The target is the dissimilatory sulfite reductase (desulfoviridin) alpha/beta subunit from Arthrobacter.

Target sequence: MIKRHSDVVLEVTAHDPDTIENDLNTAVEIAREHAVKESRHGILVTQHGFTRYTVAISRDVPFGQTLERRELPASPLAKTESGS

Starting antibody Fv: VH: DVQLQESGPSLVKPSQTLSLTCSVTGDSIARGAWSWIRKFPGNRLEYMGFVNPYDRTVYNPSLKSRISITRDTSKNQYYLDLNSVTTEDTATYYCANFLFEYWGQGTLVTVSA VL: DIVLTQSPATLSVTPGNSVSLSCRASQSVDDLLHWYQQKSHESPRLLIKYATERMSGIPSRFSGSGSGTDFTLSINSVETEDFGMYFCQQLASANQTFGGGTKLEIK

The predicted pose of the binder on its target:
């Protein structure tokens, strides 16, 4: 499932590998359409958990590029641990 | 001004492959994602899928093994191939950009023996 | 699949009156819902994106509202050019789906 937090941030959550890949590709294209209009920044895909990702327009990514990174939470006790 | 135009056969026999071309003018297909949509008799719209700037595709699961969307940026065209068609594939086929701001005029494809 | 149910199926209206068209989703789609108009022998036309954002060139008599599962397209003071089909579409999953449509016709 794709959730749009703003024009520049989407969250993707899915239960299985085939669904998550297609939802991510769709969310990236939603973000890319906005990024092309601004012509400033690229797309950052961040993994926050096994089933949860964000897709964002990021000033740290060159326009025309999509970068991926992984920000996994710490142990099961760490529900507020990181400042990611 | 962006314009899209579908072309291809208007009649296809069952079990054959339906092949359509979308010709795009006024913008480069290299920069965006491009979609195919169809409208069945009775006004039901179905999203078929898209191809993106890196040739990645997303397909409607109901069409998964039968559908292929490809592109040729040197011709500014993208394509739909739908394999093993049946009479249930009779529809008006549209090409459109990802946000559906620009649509082709549509082409009716009839699948009949 | 996320099922979008549009109601009513047909809406007869005298020009100048206002109408509301309903789209209900089988599960939450947040604001990832678009509205289209399709007149006879024409391609669909994007009216409203992301539930509430009117596209450039669309008259201000068109407005969208709702979030989650219940969405409304409102047309204030219907004009004769507004008659035709109206569809909602969801993008909350890669398996994008459309509603069955509402036909707006002259009374």
């Amino acid at each position: 499932m794709i959730k749009r937090h703003s024009d520049v941030v989407l969250e993707v959550t899915a239960h299985d590998p085939d669904t998550i890949e297609n939802d991510l590709n769709t969310a990236v294209e939603i973000a890319r359409e906005h990024a092309v209009k601004e012509s400033r920044h690229g797309i950052l895909v961040t993994q926050h958990g096994f089933t949860r990702y964000t897709v964002a327009i990021s000033r740290d990514v060159p326009f025309g590029q999509t970068l991926e990174r992984r920000e996994l939470p710490a142990s099961p006790l760490a529900k507020t641990e990181s400042g990611s | 001004d962006v314009q899209l135009q579908e072309s291809g056969p208007s009649l296809v026999k069952p079990s054959q492959t339906l092949s359509l071309t979308c010709s795009v003018t006024g913008d480069s297909i290299a920069r965006g994602a491009w979609s195919w949509i169809r409208k069945f008799p009775g006004n039901r719209l179905e999203y078929m899928g898209f191809v993106n700037p890196y040739d990645r595709t997303v397909y409607n699961p109901s069409l998964k093994s039968r559908i292929s969307i490809t592109r040729d940026t040197s011709k500014n065209q993208y394509y739909l191939d739908l394999n093993s068609v049946t009479t249930e594939d009779t529809a008006t086929y549209y090409c459109a950009n990802f946000l559906f701001e620009y649509w082709g005029q549509g082409t009716l494809v009839t699948v009949s023996a | 699949d996320i099922v979008l149910t549009q109601s009513p199926a047909t809406l007869s209206v005298t020009p100048g009156n206002s109408v509301s068209l309903s789209c209900r989703a089988s599960q939450s789609v947040d604001d990832l819902l678009h509205w289209y108009q399709q007149k006879s022998h024409e391609s669909p036309r994007l009216l409203i994106k992301y539930a509430t954002e009117r596209m450039s060139g669309i008259p201000s008599r068109f407005s969208g509202s709702g979030s989650g599962t219940d969405f409304t397209l409102s047309i204030n003071s219907v004009e004769t050019e507004d008659f035709g089909m109206y569809f909602c579409q969801q993008l909350a999953s890669a398996n994008q789906t459309f509603g069955g449509g509402t036909k707006l016709e002259i009374k």

Every structure and binding outcome described here is a computational prediction, not a measurement.

The first step makes the framework edit L:K49L (H: and L: mark the antibody's heavy and light chains, each numbered sequentially; target residues have no prefix). L:Lys49 lies close to another positive charge, the target's Lys37. With leucine, predicted affinity is much lower than at the start, and the antibody cannot be placed on the target with confidence. Removing a repulsion would ordinarily help, so the contacts do not explain this loss.

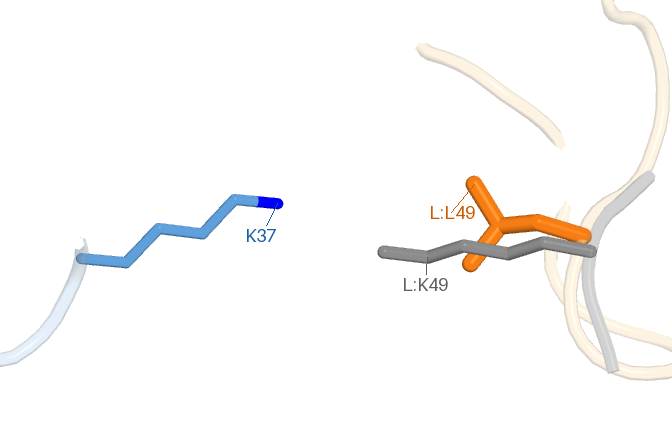
L:K49L is overlaid on the earlier pose beside Lys37, with the old side chain gray, the new one orange and the target residue blue. Dashes in these pictures mark polar contacts in a single prediction; only those that persist from model to model count as bonds in the text.

Step 2 pairs H:N52T with H:Y54T in CDR-H2. H:Asn52 rests against Glu29 on a target helix and hydrogen bonds to it, while H:Tyr54 hydrogen bonds to the backbone of Gly64. Predicted affinity is far lower than for the starting design, and no reliable binding arrangement emerges. Threonine has a hydroxyl group but may be too short to reach either partner. The effects of the two edits cannot be separated.

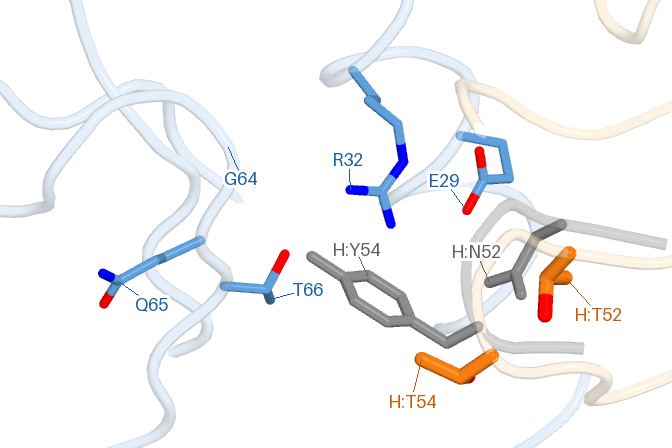
H:N52T and H:Y54T are overlaid on the earlier pose with target Glu29, Arg32, Gly64, Gln65 and Thr66.

In step 3, H:N52F exchanges the amide that bonds to Glu29 for an aromatic ring. The result is a much lower predicted affinity. The modelled complex is too uncertain to show new contacts, but phenylalanine cannot supply the original hydrogen bond, and its bulk may crowd the helix.

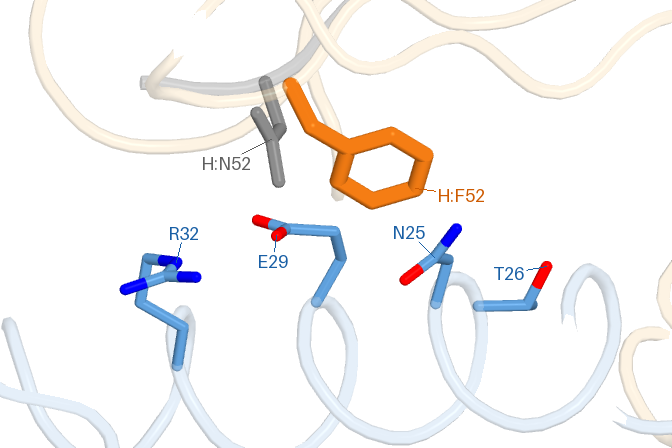
H:N52F is superimposed on the earlier pose near target Asn25, Thr26, Glu29 and Arg32.

Step 4 tries H:N52D, which preserves the shape of the side chain facing Glu29 while making it acidic. Predicted affinity is again far lower, and the starting design stays in place. No dependable complex is found. A likely reason is that aspartate replaces a hydrogen bond donor with a negative charge, directly beside a negatively charged glutamate.

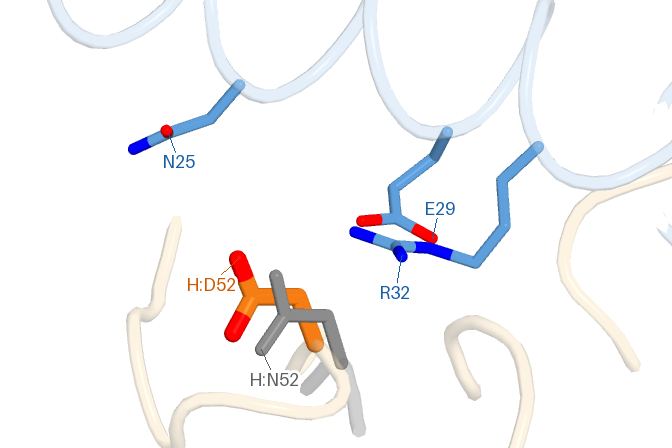
H:N52D is overlaid on the earlier pose with target Asn25, Glu29 and Arg32.

Step 5 combines H:V58L in CDR-H2 with L:A92F in CDR-L3. H:Val58 sits against Asn22, and L:Ala92 forms a backbone-to-backbone hydrogen bond with Ile2 in the target's N-terminal strand. Together the edits give much lower predicted affinity and leave the antibody's position unresolved. Both enlarge a side chain, so crowding at either site is plausible.

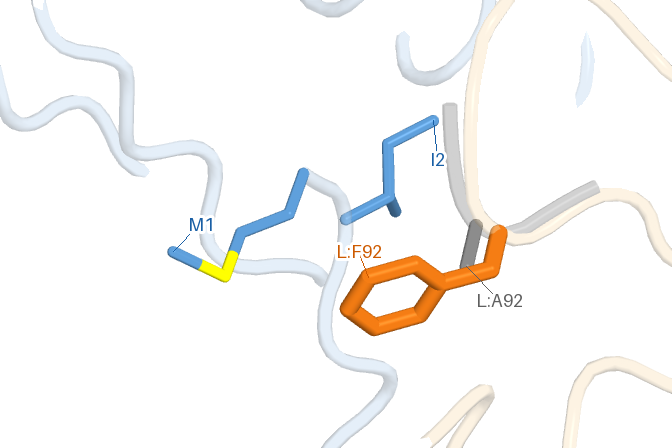
L:A92F is shown with target Met1 and Ile2.

Step 6 makes L:S93N in CDR-L3, where the serine only grazes Met1 and Asp23. Predicted affinity is higher, and this variant becomes the best design so far. The asparagine brushes the same residues, along with Ile2 and Thr26. Its longer polar side chain may better fill the space between strand and helix, although such faint contacts offer only a tentative explanation.

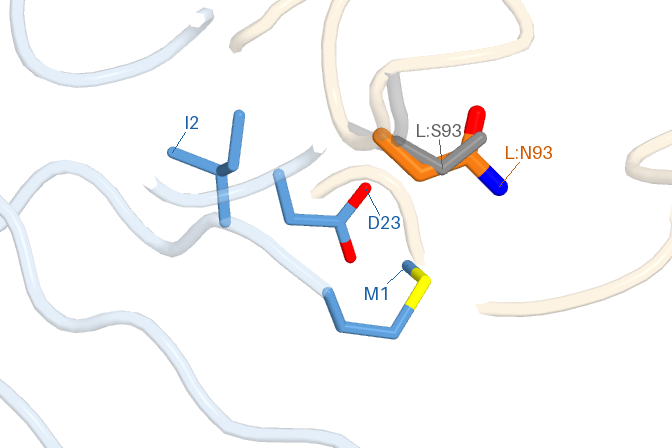
L:S93N appears beside target Met1, Ile2 and Asp23.

With L:S93N carried forward, step 7 introduces L:L32K in CDR-L1. The leucine lies against Ile2 and Arg4. This variant has far lower predicted affinity than the best design so far, and no trustworthy bound structure. Lysine probably gives up the leucine's nonpolar fit while bringing a positive charge to a strand that already bears Lys3 and Arg4.

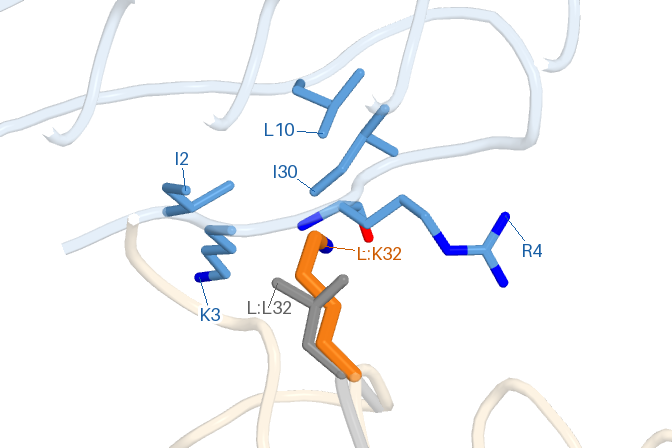
L:L32K is superimposed on the earlier pose among target Ile2, Lys3, Arg4, Leu10 and Ile30.

Step 8 is L:A94R in CDR-L3. The alanine touches Asn22 and uses its backbone to hydrogen bond to Asp23. Predicted affinity comes out much lower. Arginine keeps both interactions and also reaches Thr19, so the contacts alone do not account for the result. Confining a long, charged side chain here may cost more than the added contact returns.

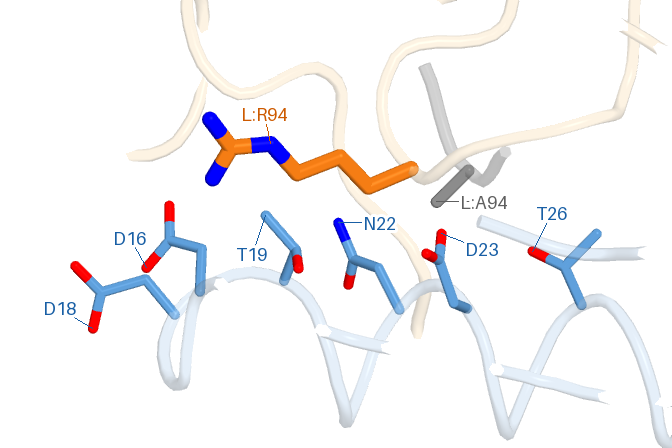
L:A94R is shown with target Asp16, Asp18, Thr19, Asn22, Asp23 and Thr26.

Step 9 turns to CDR-H1 with H:R31Y. The arginine makes only glancing contact with the target's Arg32 and Val36. Tyrosine gives a higher predicted affinity, and the edit joins L:S93N in the best design so far. The new ring has no persistent contact with the target. The benefit may be indirect, through removing a positive charge near target Arg32 or steadying the antibody loop.

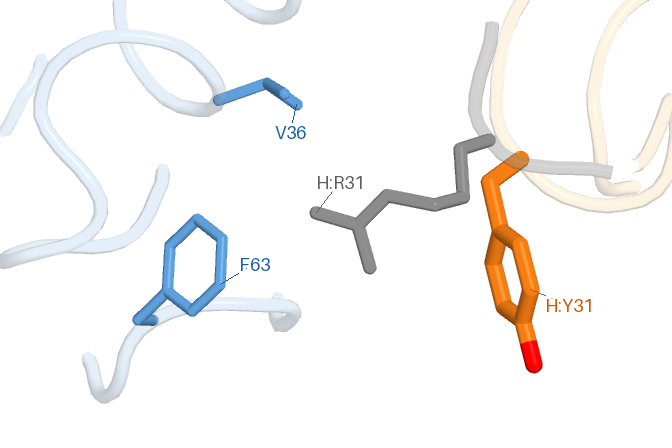
H:R31Y is drawn with target Val36 and Phe63.

In step 10, H:L99I moves the branch point of a CDR-H3 side chain that leans on Glu33. Predicted affinity is essentially unchanged, and leucine is retained. Isoleucine meets the same glutamate, suggesting that either shape provides adequate packing.

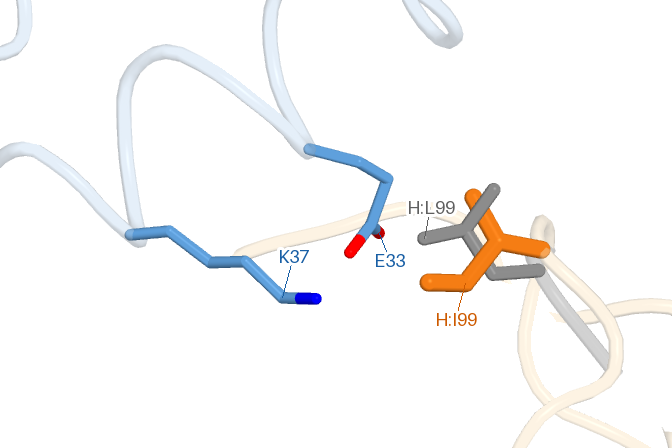
H:L99I appears with target Glu33 and Lys37.

Step 11 applies H:N52D to the design now carrying L:S93N and H:R31Y, in which H:Asn52 still touches and hydrogen bonds to Glu29. Once more, predicted affinity is far lower, with no convincing placement on the target. The two retained edits evidently do not offset the probable repulsion between the carboxylates.

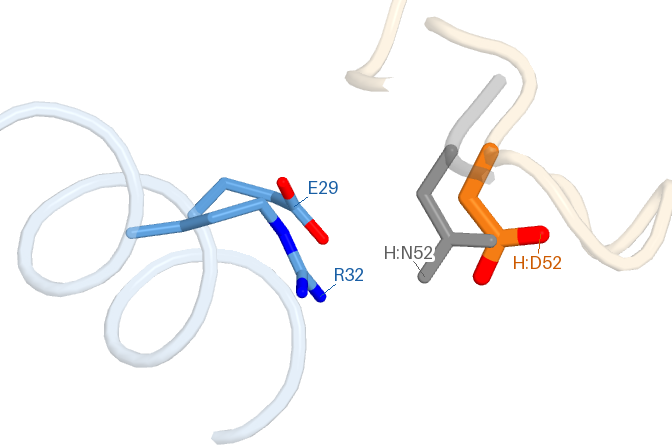
H:N52D is overlaid on the earlier pose beside target Glu29 and Arg32.

Step 12 makes H:F98L in CDR-H3, where the phenylalanine lies across Glu29 and Ile30. Predicted affinity is lower, so the ring stays. Leucine reaches the same residues, and elsewhere L:Leu32 gains contact with Lys3 and L:Tyr50 a hydrogen bond to His34. The broad aromatic face probably covers the helix better than leucine can, a difference that the new contacts seem unable to make up.

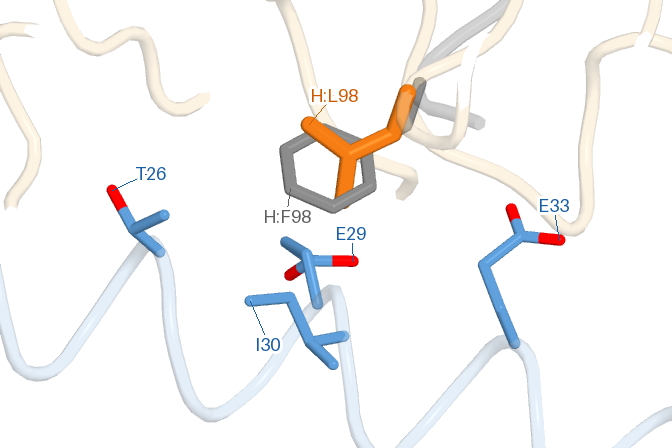
H:F98L is shown against target Thr26, Glu29, Ile30 and Glu33.

Step 13 introduces L:D30N in CDR-L1. In the best design so far, this aspartate only skims Lys3 and Arg4. The edit yields higher predicted affinity and is kept. Asparagine hydrogen bonds to the backbone of Ile2 and settles against Lys3, while the neighbouring L:Asp31 gains packing against Arg4. An acid might seem the natural partner for this basic strand, but an amide can donate a hydrogen bond to a backbone carbonyl, which likely matters more here than a loose charge attraction.

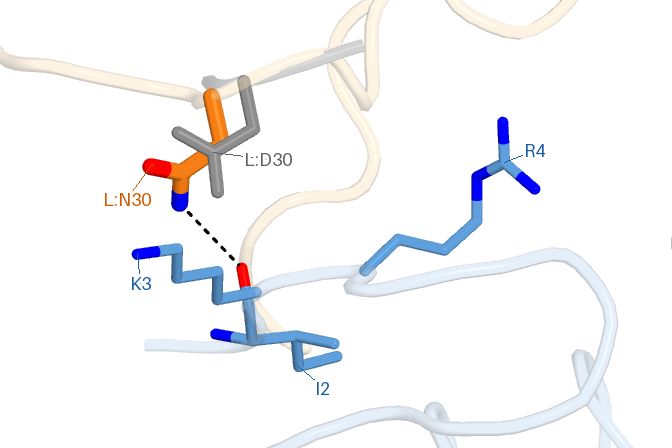
L:D30N is drawn beside target Ile2, Lys3 and Arg4.

Step 14 couples H:V58Y with L:A92F, changing the valine that touches Asn22 and the alanine whose backbone pairs with Ile2. Predicted affinity is much lower, and neither edit is kept. Both original interactions survive, L:Phe92 adds packing against Met1 and Ile2, and H:Phe98 picks up Thr26. However, H:Phe50 loses Thr26, and both L:Asp31 and L:Leu32 lose their packing against Arg4. The larger residues may shift the whole fit. L:A92F is common to this step and step 5, but it is never tested alone and so remains only a suspect.

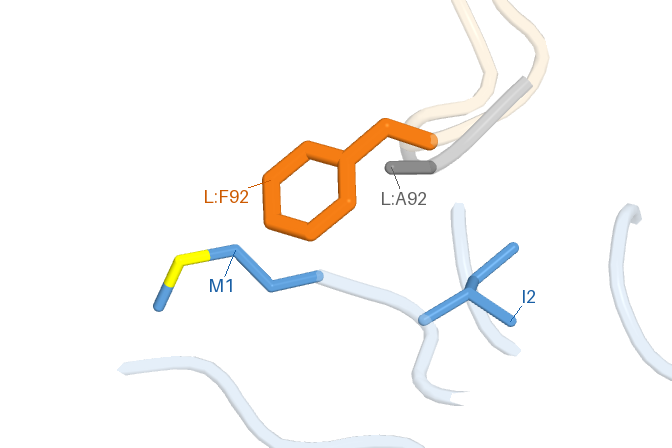
L:A92F appears next to target Met1 and Ile2.

In step 15, H:N52Q lengthens the side chain bonded to Glu29 by one methylene while retaining its amide. Predicted affinity is lower than for the best design so far. Glutamine touches and hydrogen bonds to both Asn25 and Glu29, and H:Phe98 gains Thr26, but H:Phe50 loses contact with Asn25. Keeping the amide may explain why the loss is milder than with other replacements here, while the extra length seems to disturb nearby packing.

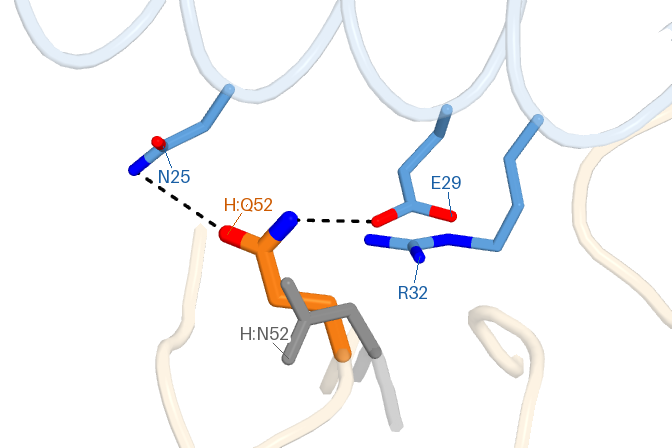
H:N52Q is shown with target Asn25, Glu29 and Arg32.

Step 16 tests H:F50K in CDR-H2, where the ring spans Asn25, Thr26 and Glu29. Lysine leaves predicted affinity far lower. It hydrogen bonds to Thr26, which H:Phe98 now touches too, but the original ring's packing is gone and H:Pro53 no longer rests on target Arg32. A flexible, charged chain appears to be a poor substitute for a flat surface against this helix, even with a glutamate nearby.

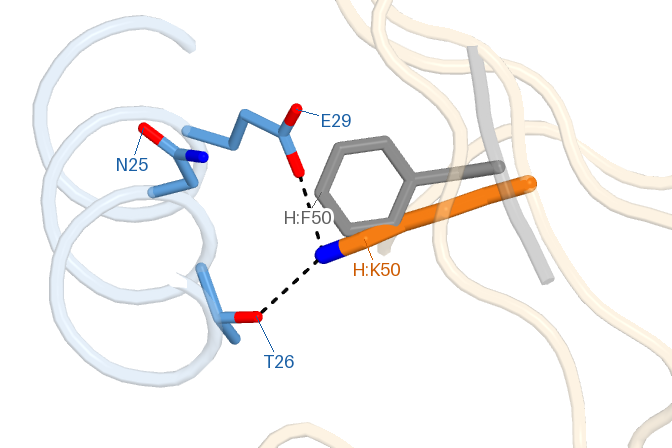
H:F50K is drawn with target Asn25, Thr26 and Glu29.

Step 17 combines H:G32R in CDR-H1 with L:Y50W in CDR-L2. The glycine scarcely reaches Glu33, and the tyrosine lies against Arg4. Predicted affinity is higher, and both edits are carried forward. H:Arg32 forms a salt bridge with Glu33, while L:Trp50 keeps the Arg4 contact and extends to Ile30. Elsewhere, H:Phe98 gains Thr26 and L:Glu53 loses its salt bridge to Arg4. The new charge pair and the larger ring are both plausible contributors, but neither can be credited separately.

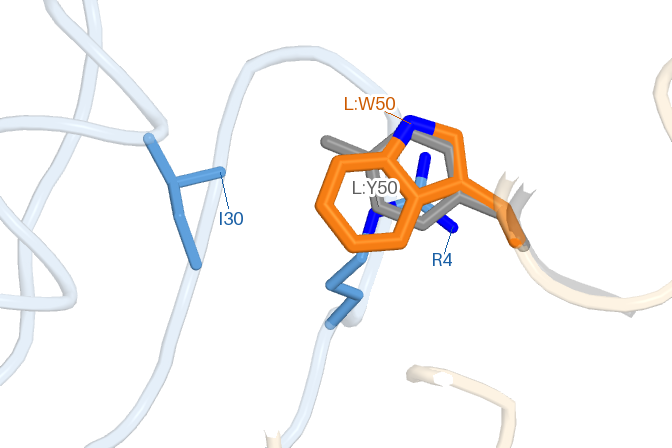
L:Y50W is shown with target Arg4 and Ile30.

The best design overall carries H:R31Y, H:G32R, L:D30N, L:Y50W and L:S93N. Its predicted affinity is much higher than that of the starting antibody, and its interface is modelled with confidence.

Final design: VH: DVQLQESGPSLVKPSQTLSLTCSVTGDSIAYRAWSWIRKFPGNRLEYMGFVNPYDRTVYNPSLKSRISITRDTSKNQYYLDLNSVTTEDTATYYCANFLFEYWGQGTLVTVSA VL: DIVLTQSPATLSVTPGNSVSLSCRASQSVNDLLHWYQQKSHESPRLLIKWATERMSGIPSRFSGSGSGTDFTLSINSVETEDFGMYFCQQLANANQTFGGGTKLEIK

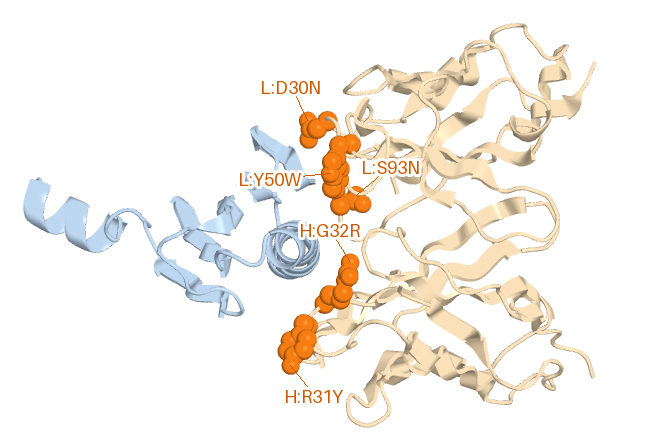
The whole final complex shows the target in pale blue and the antibody in pale orange, with side chains that differ from the start as orange spheres.

Against this target, the predictions favor a binder that holds both the helical face from Asn22 to Lys37 and the strand from Met1 to Arg4. On the helix, they favor aromatic rings at H:50 and H:98 and a short amide at H:52 to bond with Glu29. Either leucine or isoleucine suits H:99. Arginine at H:32, paired with Glu33, is favored in combination with tryptophan at L:50, which bridges strand and helix.

Along the strand, the preferred residues are asparagine at L:30 to bond with the Ile2 backbone and a nonpolar leucine at L:32, with L:Asp31 supplying a salt bridge to Arg4. Alanine suffices at L:92 and L:94, whose hydrogen bonds come from the backbone. At the margins, asparagine at L:93 and tyrosine at H:31 raise predicted affinity without firm contacts.

The predictions argue against an acid, a ring or a longer amide at H:52, lysine at H:50 or L:32, arginine at L:94, leucine at L:49 or H:98, and enlarging H:58 and L:92 together. They favor added contacts chiefly where the existing fit around Glu29 and the N-terminal strand is largely preserved.